# Changing a Minibinder Against a Halosegnis NUDIX Protein

The target is a NUDIX domain-containing protein from Halosegnis, or possibly one domain of it.

Target sequence: MTEPAFDEILPAVAGIVPTTDDRLLFVHNEVFDAWTLPMAAVEPGESLETALQHEVETASGLTADPVELTGVYSNPNVQAVQYELGELVHYVTTCYRCLPVDAPASLDAYPDAELFPIANHPYLGYMQRWLDDGLAAE

Starting minibinder sequence: MTVREYLRFFNDVVDRIAEEVKDARLRALIMQELWKAQFSPPKGVDDEKAREKAKEAGRAGLEALEEYKDEVSDEDVETVRRILNEELNVQ

Here is the predicted structure of the unmutated complex.
């Protein structure tokens, strides 16, 4: 029997946060050095919706209103993050679609947040499926 | 072919790694290197630049494999090499 490779399994949440002018909120993720959907591990005592709302507000100053659970993603062959010189974590991630928000005049105070057109956004790696599923549920 | 269509083809390659490579740490490392290297800025990317980024990602994946190969089975090493060389044309 092979020793388990994963150091932890953690619940996480992600969100599809559109703006009323057909853009999406993206957050720069340091592990991937890439733009991702807003996402966070869930803290003890925190609901999935609260964790997402907190992440969106912290990263962008926007208020997320999650309205539909659009998928749960748990495949350990995909849903895994190797931290540099550290643990391998298996994430079980629930994704929500949020109500569109009005785009702010500026995100200058939030350098790790960006709004990209829905029609032309950065590659999301394995999260691309999450976005595709969430947009199709509409 | 649009940049977006090319990047979705690239994602199919990542799915093959997820399905065929057995070592969980190797899978994660390779996928993360592919994603990191394939990051496209939101502007100015055409089909040729997208292909160049995919080849760069494949080479980054092969470099990560070479650093980690002594920690994993020969079968997984050969699987990663095959997928990256065959699908991303890194040669």
């Amino acid at each position: 029997m092979t020793e388990p490779a994963f150091d932890e399994i953690l619940p996480a949440v992600a969100g599809i946060v559109p703006t009323t002018d057909d853009r999406l909120l993206f957050v720069h993720n340091e592990v991937f050095d890439a733009w991702t959907l807003p996402m966070a591990a869930v803290e003890p005592g925190e609901s999935l919706e609260t964790a997402l709302q907190h992440e969106v507000e912290t990263a962008s100053g926007l208020t997320a209103d999650p309205v539909e659970l659009t998928g749960v993603y748990s495949n350990p062959n995909v849903q895994a993050v190797q931290y540099e010189l550290g643990e391998l974590v298996h994430y079980v991630t629930t994704c929500y679609r949020c109500l569109p928000v009005d785009a702010p005049a500026s995100l200058d105070a939030y350098p790790d947040a960006e709004l990209f057109p829905i029609a032309n956004h950065p590659y999301l790696g394995y999260m691309q499926r999450w976005l595709d599923d969430g947009l199709a549920a509409e | 072919m649009t940049v977006r269509e090319y990047l979705r083809f690239f994602n199919d390659v990542v799915d093959r790694i997820a399905e065929e490579v057995k070592d969980a740490r190797l899978r994660a490392l390779i996928m993360q290197e592919l994603w990191k290297a394939q990051f496209s800025p939101p502007k100015g990317v055409d089909d040729e630049k997208a292909r160049e980024k995919a080849k760069e990602a494949g080479r980054a994946g092969l470099e990560a494999l070479e650093e980690y190969k002594d920690e994993v089975s020969d079968e997984d090493v050969e699987t990663v090499r095959r997928i990256l060389n065959e699908e991303l044309n890194v040669q």

None of these binders has been made or tested, and all structures and binding effects are predictions.

Mutant 1. Changing alanine 28 to aspartate in the binder likely gives a far poorer binder than the baseline, the best design so far. Ala28, in the second helix, packs against the target's Ala80. With aspartate, no reliable complex is predicted. A spot that fits a methyl group may have neither room nor water for a carboxylate. Alanine stays.

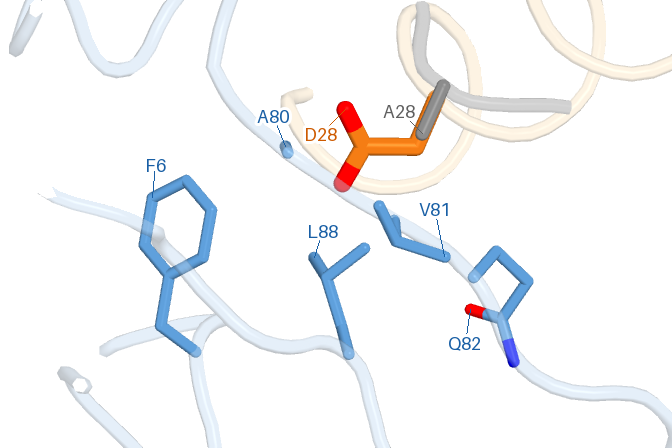
Alanine 28 to aspartate, overlaid on the earlier pose near the target's Ala80, Val81 and Gln82, with the old side chain gray, the new one orange and target residues blue. These views use one predicted model apiece and draw its polar contacts as dashes; the description keeps to bonds found in a majority of the models.

Mutant 2. Given phenylalanine 39 to arginine, the mutant is expected to surpass the baseline in binding the target. Phe39, in the second helix, rests on the target's Ala34. Arginine keeps that contact and packs against neighboring Asp33, adding a salt bridge and a hydrogen bond to its backbone. Binder Met31 and Lys36 also gain contacts with target Val78 and Phe32, respectively. The charge pairing plausibly explains the improvement, and this mutant becomes the baseline.

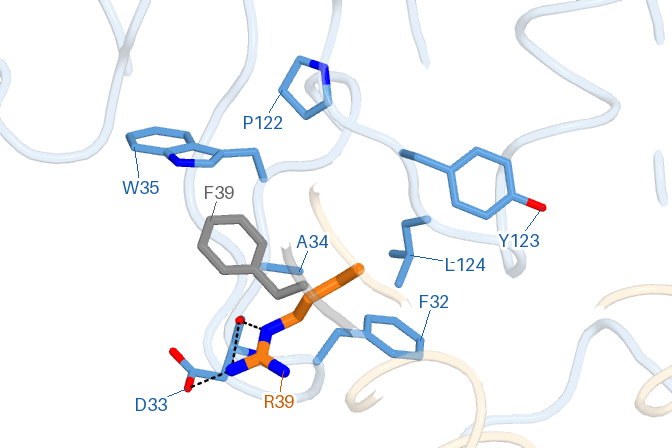
Phenylalanine 39 to arginine, beside the target's Phe32, Asp33 and Ala34.

Mutant 3. Once arginine 27 is changed to valine, the binder is predicted to become much weaker. Arg27, in the second helix, lies against the target's Asn77 and hydrogen-bonds to it. Valine is short and has no side-chain donor, which may explain why the mutant finds no convincing placement. The change is discarded.

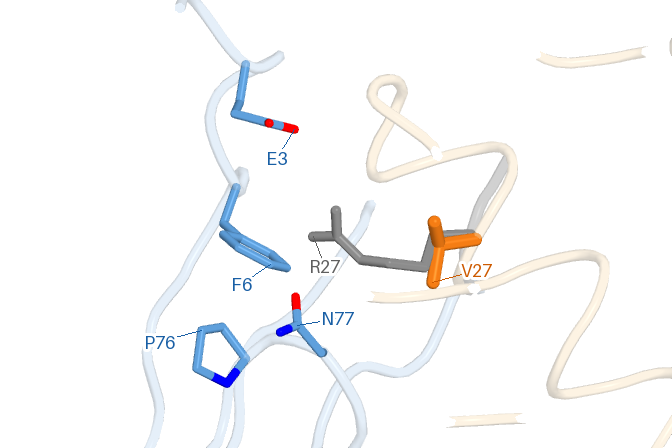
Arginine 27 to valine, near the target's Pro76 and Asn77.

Mutant 4. Arginine 27 to phenylalanine likely makes a far poorer binder than the baseline. Again there is no dependable model of the complex. The ring offers more bulk than valine but cannot replace the hydrogen bond to target Asn77, so both results suggest that nonpolar packing is insufficient here. Arginine stays.

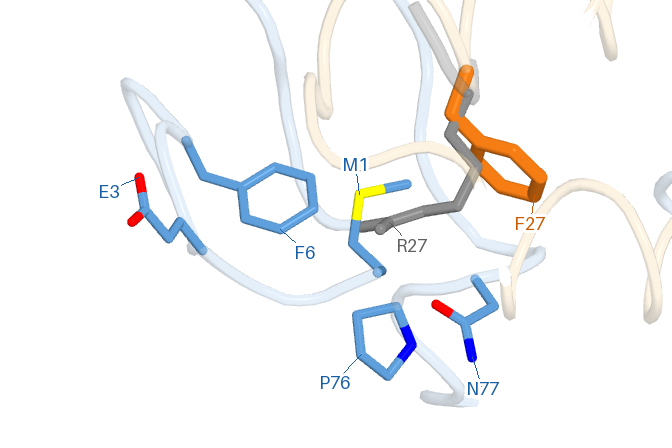
Arginine 27 to phenylalanine, near the target's Phe6, Pro76 and Asn77.

Mutant 5. Given methionine 31 to glutamine, the mutant is expected to roughly equal the baseline in binding. This second-helix position trades packing on target Val78 for a hydrogen bond to the backbone of Asn77. Elsewhere, binder Asn11 and Gln38 lose contacts with target Tyr123, and binder Gln32 leaves target Val81. The new bond may offset these losses. The baseline is unchanged.

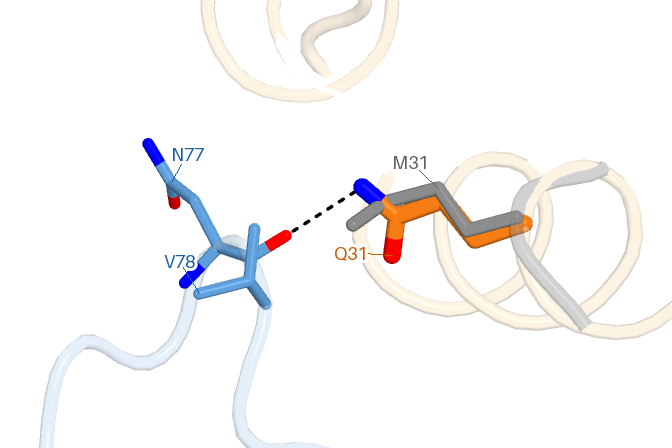
Methionine 31 to glutamine, beside the target's Asn77 and Val78.

Mutant 6. With methionine 31 changed to glutamate, predicted binding is neither tighter nor weaker. Glutamate packs on target Val78 as methionine does, presumably through its methylene groups, while binder Gln32 loses contact with target Val81. The position seems to accept long side chains of varied polarity. Methionine is retained.

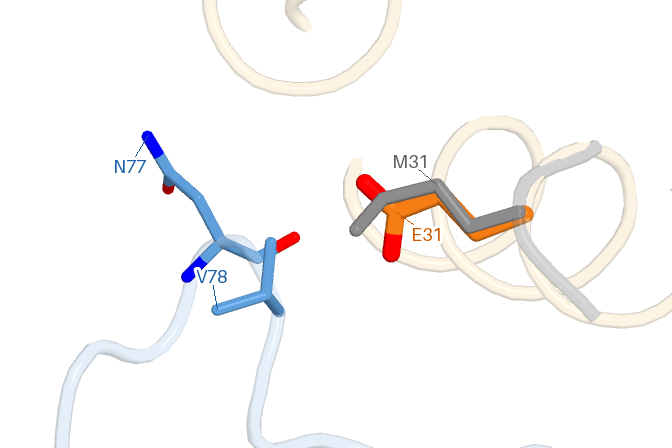
Methionine 31 to glutamate, beside the target's Asn77 and Val78.

Mutant 7. Proline 41 to arginine likely leaves the binder on par with the baseline. Neither residue at this loop position touches the target consistently, so the added charge has no evident partner. Binder Gln32 again loses its packing on target Val81, apparently at little cost. The change is not kept.

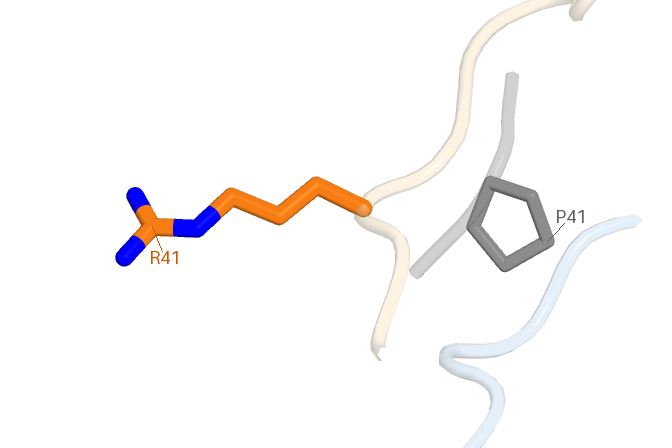
Proline 41 to arginine, with the earlier binder overlaid on the new pose and no target residue near enough to draw.

Mutant 8. Given tryptophan 35 to asparagine, the mutant is expected to fall far short of the baseline in binding. From the second helix, Trp35 spreads across the target's Phe32, Val78, Gly125 and Tyr126. Small, polar asparagine probably cannot cover this largely hydrophobic patch, and no trustworthy bound arrangement emerges. Tryptophan stays.

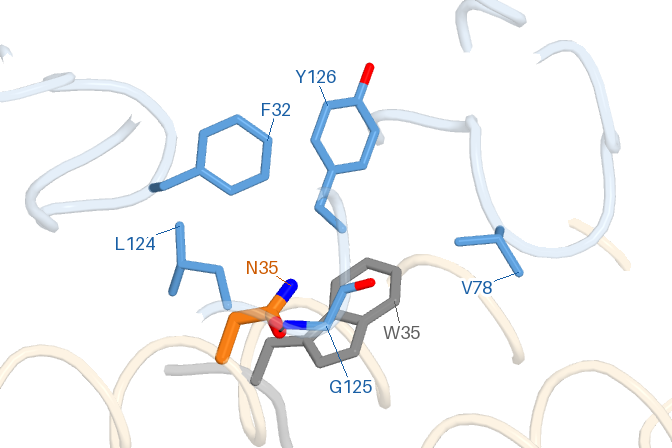
Tryptophan 35 to asparagine, among the target's Phe32, Val78, Gly125 and Tyr126.

Mutant 9. Once arginine 25 is changed to methionine, predicted binding remains about as tight. Arg25, in the second helix, forms a salt bridge with target Asp7 and hydrogen bonds with Gln82 and the Gly86 backbone, while packing on Gln82 and Leu88. Methionine gives up the polar bonds but packs on Gln82, Gly86 and Leu88, and binder Gln32 gains contact with target Phe32. Packing may therefore matter more than charge here. The baseline keeps arginine.

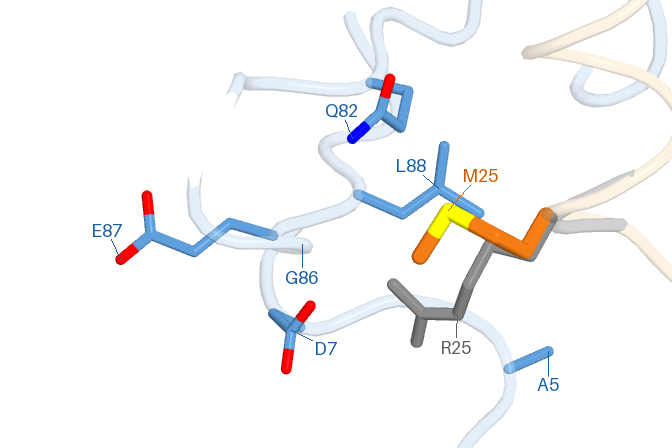
Arginine 25 to methionine, near the target's Asp7, Gln82, Gly86 and Leu88.

Mutant 10. Alanine 18 to leucine likely yields a far poorer binder than the baseline. Ala18, in the first helix, nestles against target Asn77 and hydrogen-bonds to it through its own backbone. Leucine touches both Asn77 and Val78 but loses that bond. Binder Arg25 and Met31 also stop packing on target Gln82 and Val78, respectively, suggesting that the larger side chain disturbs a close fit. Alanine stays.

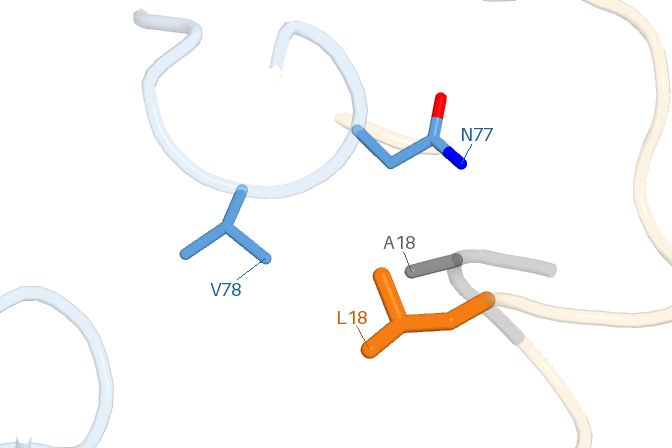
Alanine 18 to leucine, beside the target's Asn77 and Val78.

Mutant 11. Given tryptophan 35 to glutamate, the mutant is expected to fall short of the baseline in binding. Glutamate packs on target Leu124 and hydrogen-bonds to the backbone of Gly125 and Tyr126, but the ring's broad packing is gone. Binder Asn11 shifts from target Tyr123 to Gln128, and binder Gln32 and Lys36 lose contacts. The new bonds may explain why glutamate fares less badly than asparagine, yet neither seems to replace the aromatic surface. The change is discarded.

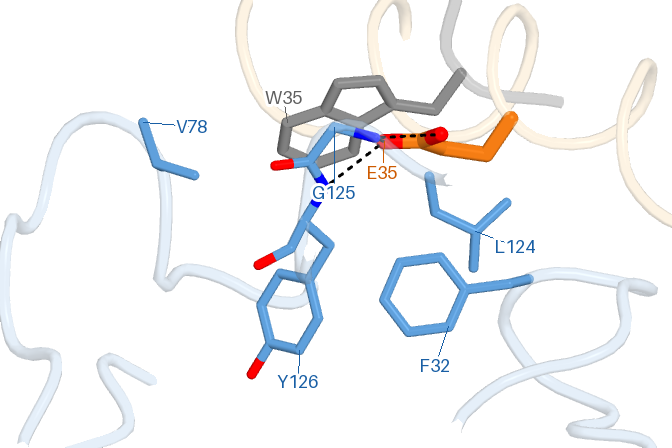
Tryptophan 35 to glutamate, among the target's Phe32, Leu124, Gly125 and Tyr126.

Mutant 12. Once asparagine 11 is changed to aspartate, the binder is predicted to become tighter. Asn11, in the first helix, hydrogen-bonds to target Tyr123. Aspartate keeps the bond and adds packing on that residue, while binder Gln32 exchanges target Val81 for Phe32. A carboxylate is a stronger acceptor than an amide and may suit the tyrosine hydroxyl better. This mutant, which also carries Arg39, becomes the baseline.

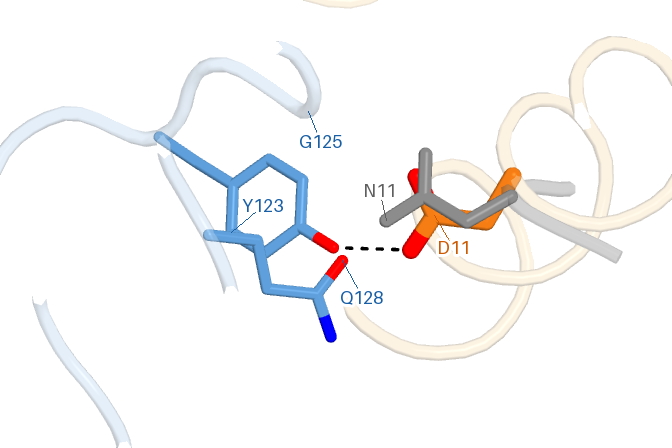
Asparagine 11 to aspartate, near the target's Tyr123, Gly125 and Gln128.

Mutant 13. Leucine 7 to tyrosine likely gives a better binder than the baseline. Both side chains pack on target Tyr123 from the first helix, but an aromatic ring may meet it over a broader surface. Binder Asp11 also gains a hydrogen bond to target Gln128. These effects appear to outweigh the loss of binder Trp35's contact with target Val78 and of binder Gln32's and Lys36's contacts with target Phe32. Tyr7 joins the baseline.

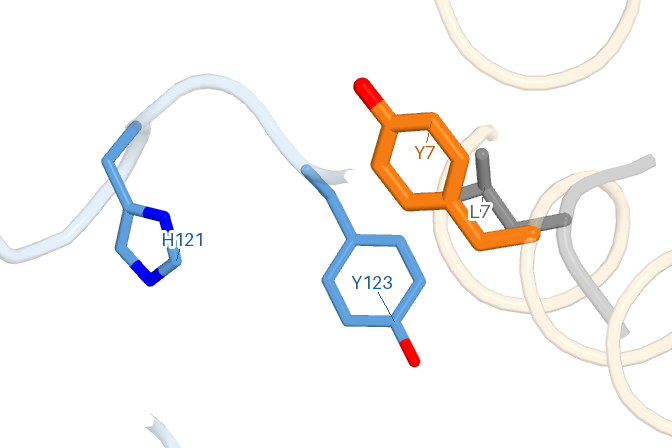
Leucine 7 to tyrosine, beside the target's His121 and Tyr123.

Mutant 14. Given tyrosine 7 to threonine, the mutant is expected to fall far short of the baseline in binding. Threonine still touches target Tyr123, but binder Asp11 loses its bond to target Gln128, and binder Ala18 no longer packs on target Asn77. Added packing by binder Trp35 and Arg39 does not compensate. Together with the leucine result, this suggests that position 7 benefits from a large surface. Tyrosine stays.

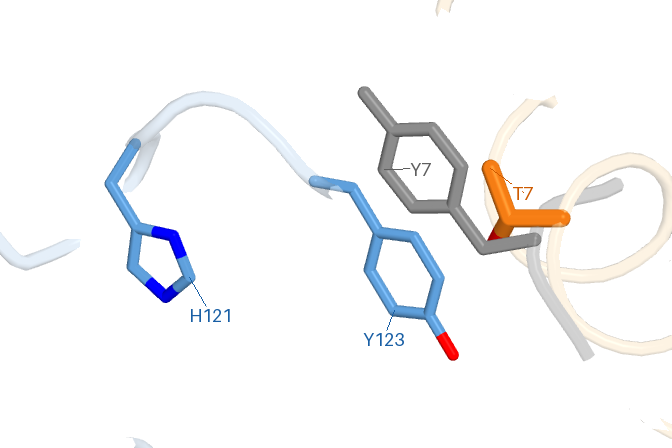
Tyrosine 7 to threonine, beside the target's His121 and Tyr123.

Mutant 15. With alanine 18 changed to glycine, the binder is predicted to become weaker. The backbone hydrogen bond to target Asn77 survives, but the methyl group's packing disappears. Binder Asp11 loses its bond to target Gln128, although binder Arg39 gains packing on target Asp33. Glycine also tends to loosen helices. Since leucine seems too large and glycine too small, alanine appears well sized, and it is retained.

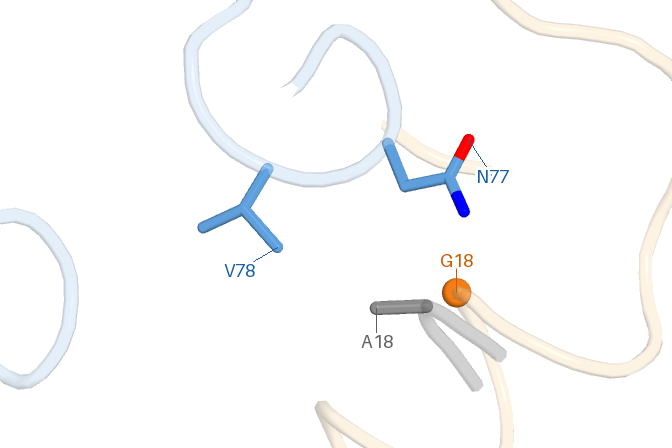
Alanine 18 to glycine, beside the target's Asn77 and Val78.

Mutant 16. Arginine 39 to aspartate likely produces a far poorer binder than the baseline. Arginine's bonds to target Asp33 and packing on Ala34 vanish, and aspartate finds no lasting partner. Binder Asp11, Arg25 and Gln38 also lose contacts, while binder Gln32 and Lys36 regain target Phe32. Repulsion from Asp33 would fit the predicted order here: positive arginine, then neutral phenylalanine, then negative aspartate. Arginine stays.

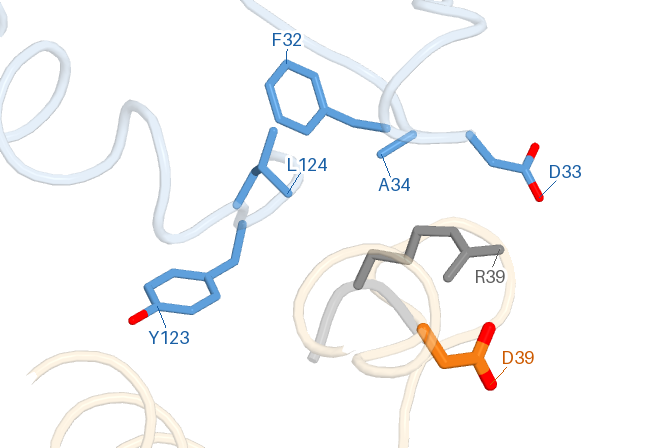
Arginine 39 to aspartate, near the target's Phe32, Asp33 and Ala34.

The best design is mutant 13, which combines leucine 7 to tyrosine, asparagine 11 to aspartate and phenylalanine 39 to arginine. It is predicted to bind far better than the starting design, with a confidently modelled interface.

Final sequence: MTVREYYRFFDDVVDRIAEEVKDARLRALIMQELWKAQRSPPKGVDDEKAREKAKEAGRAGLEALEEYKDEVSDEDVETVRRILNEELNVQ

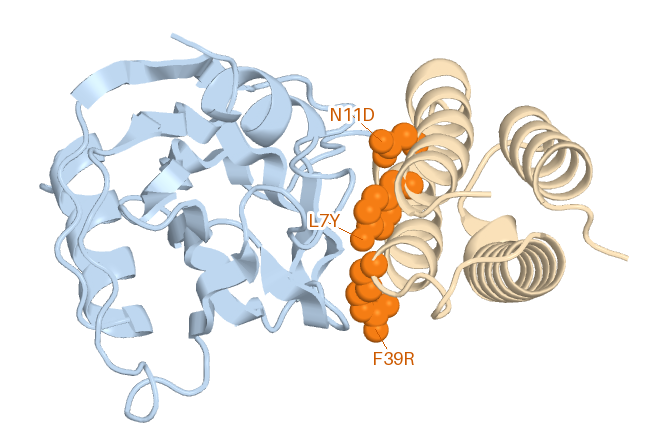
The final complex, with the target pale blue, the binder pale orange and the side chains that differ from the start as orange spheres.

For this target, the predictions favor a first helix with a large aromatic residue at position 7 against target Tyr123, a carboxylate at 11 bonding to target Tyr123 and Gln128, and alanine at 18 close to target Asn77. In the second helix, they favor a long hydrogen-bond donor at 27 for target Asn77, alanine over aspartate at 28, tryptophan at 35 across target Phe32 and Leu124 to Tyr126, and a positive side chain at 39 for target Asp33.

Binder positions 25 and 31 tolerate the other long side chains tried, and arginine at loop position 41 makes little difference. The predictions argue against negative charge at 28 or 39, nonpolar replacements at 27, smaller polar residues at 7 or 35, and either adding bulk or removing the methyl group at 18.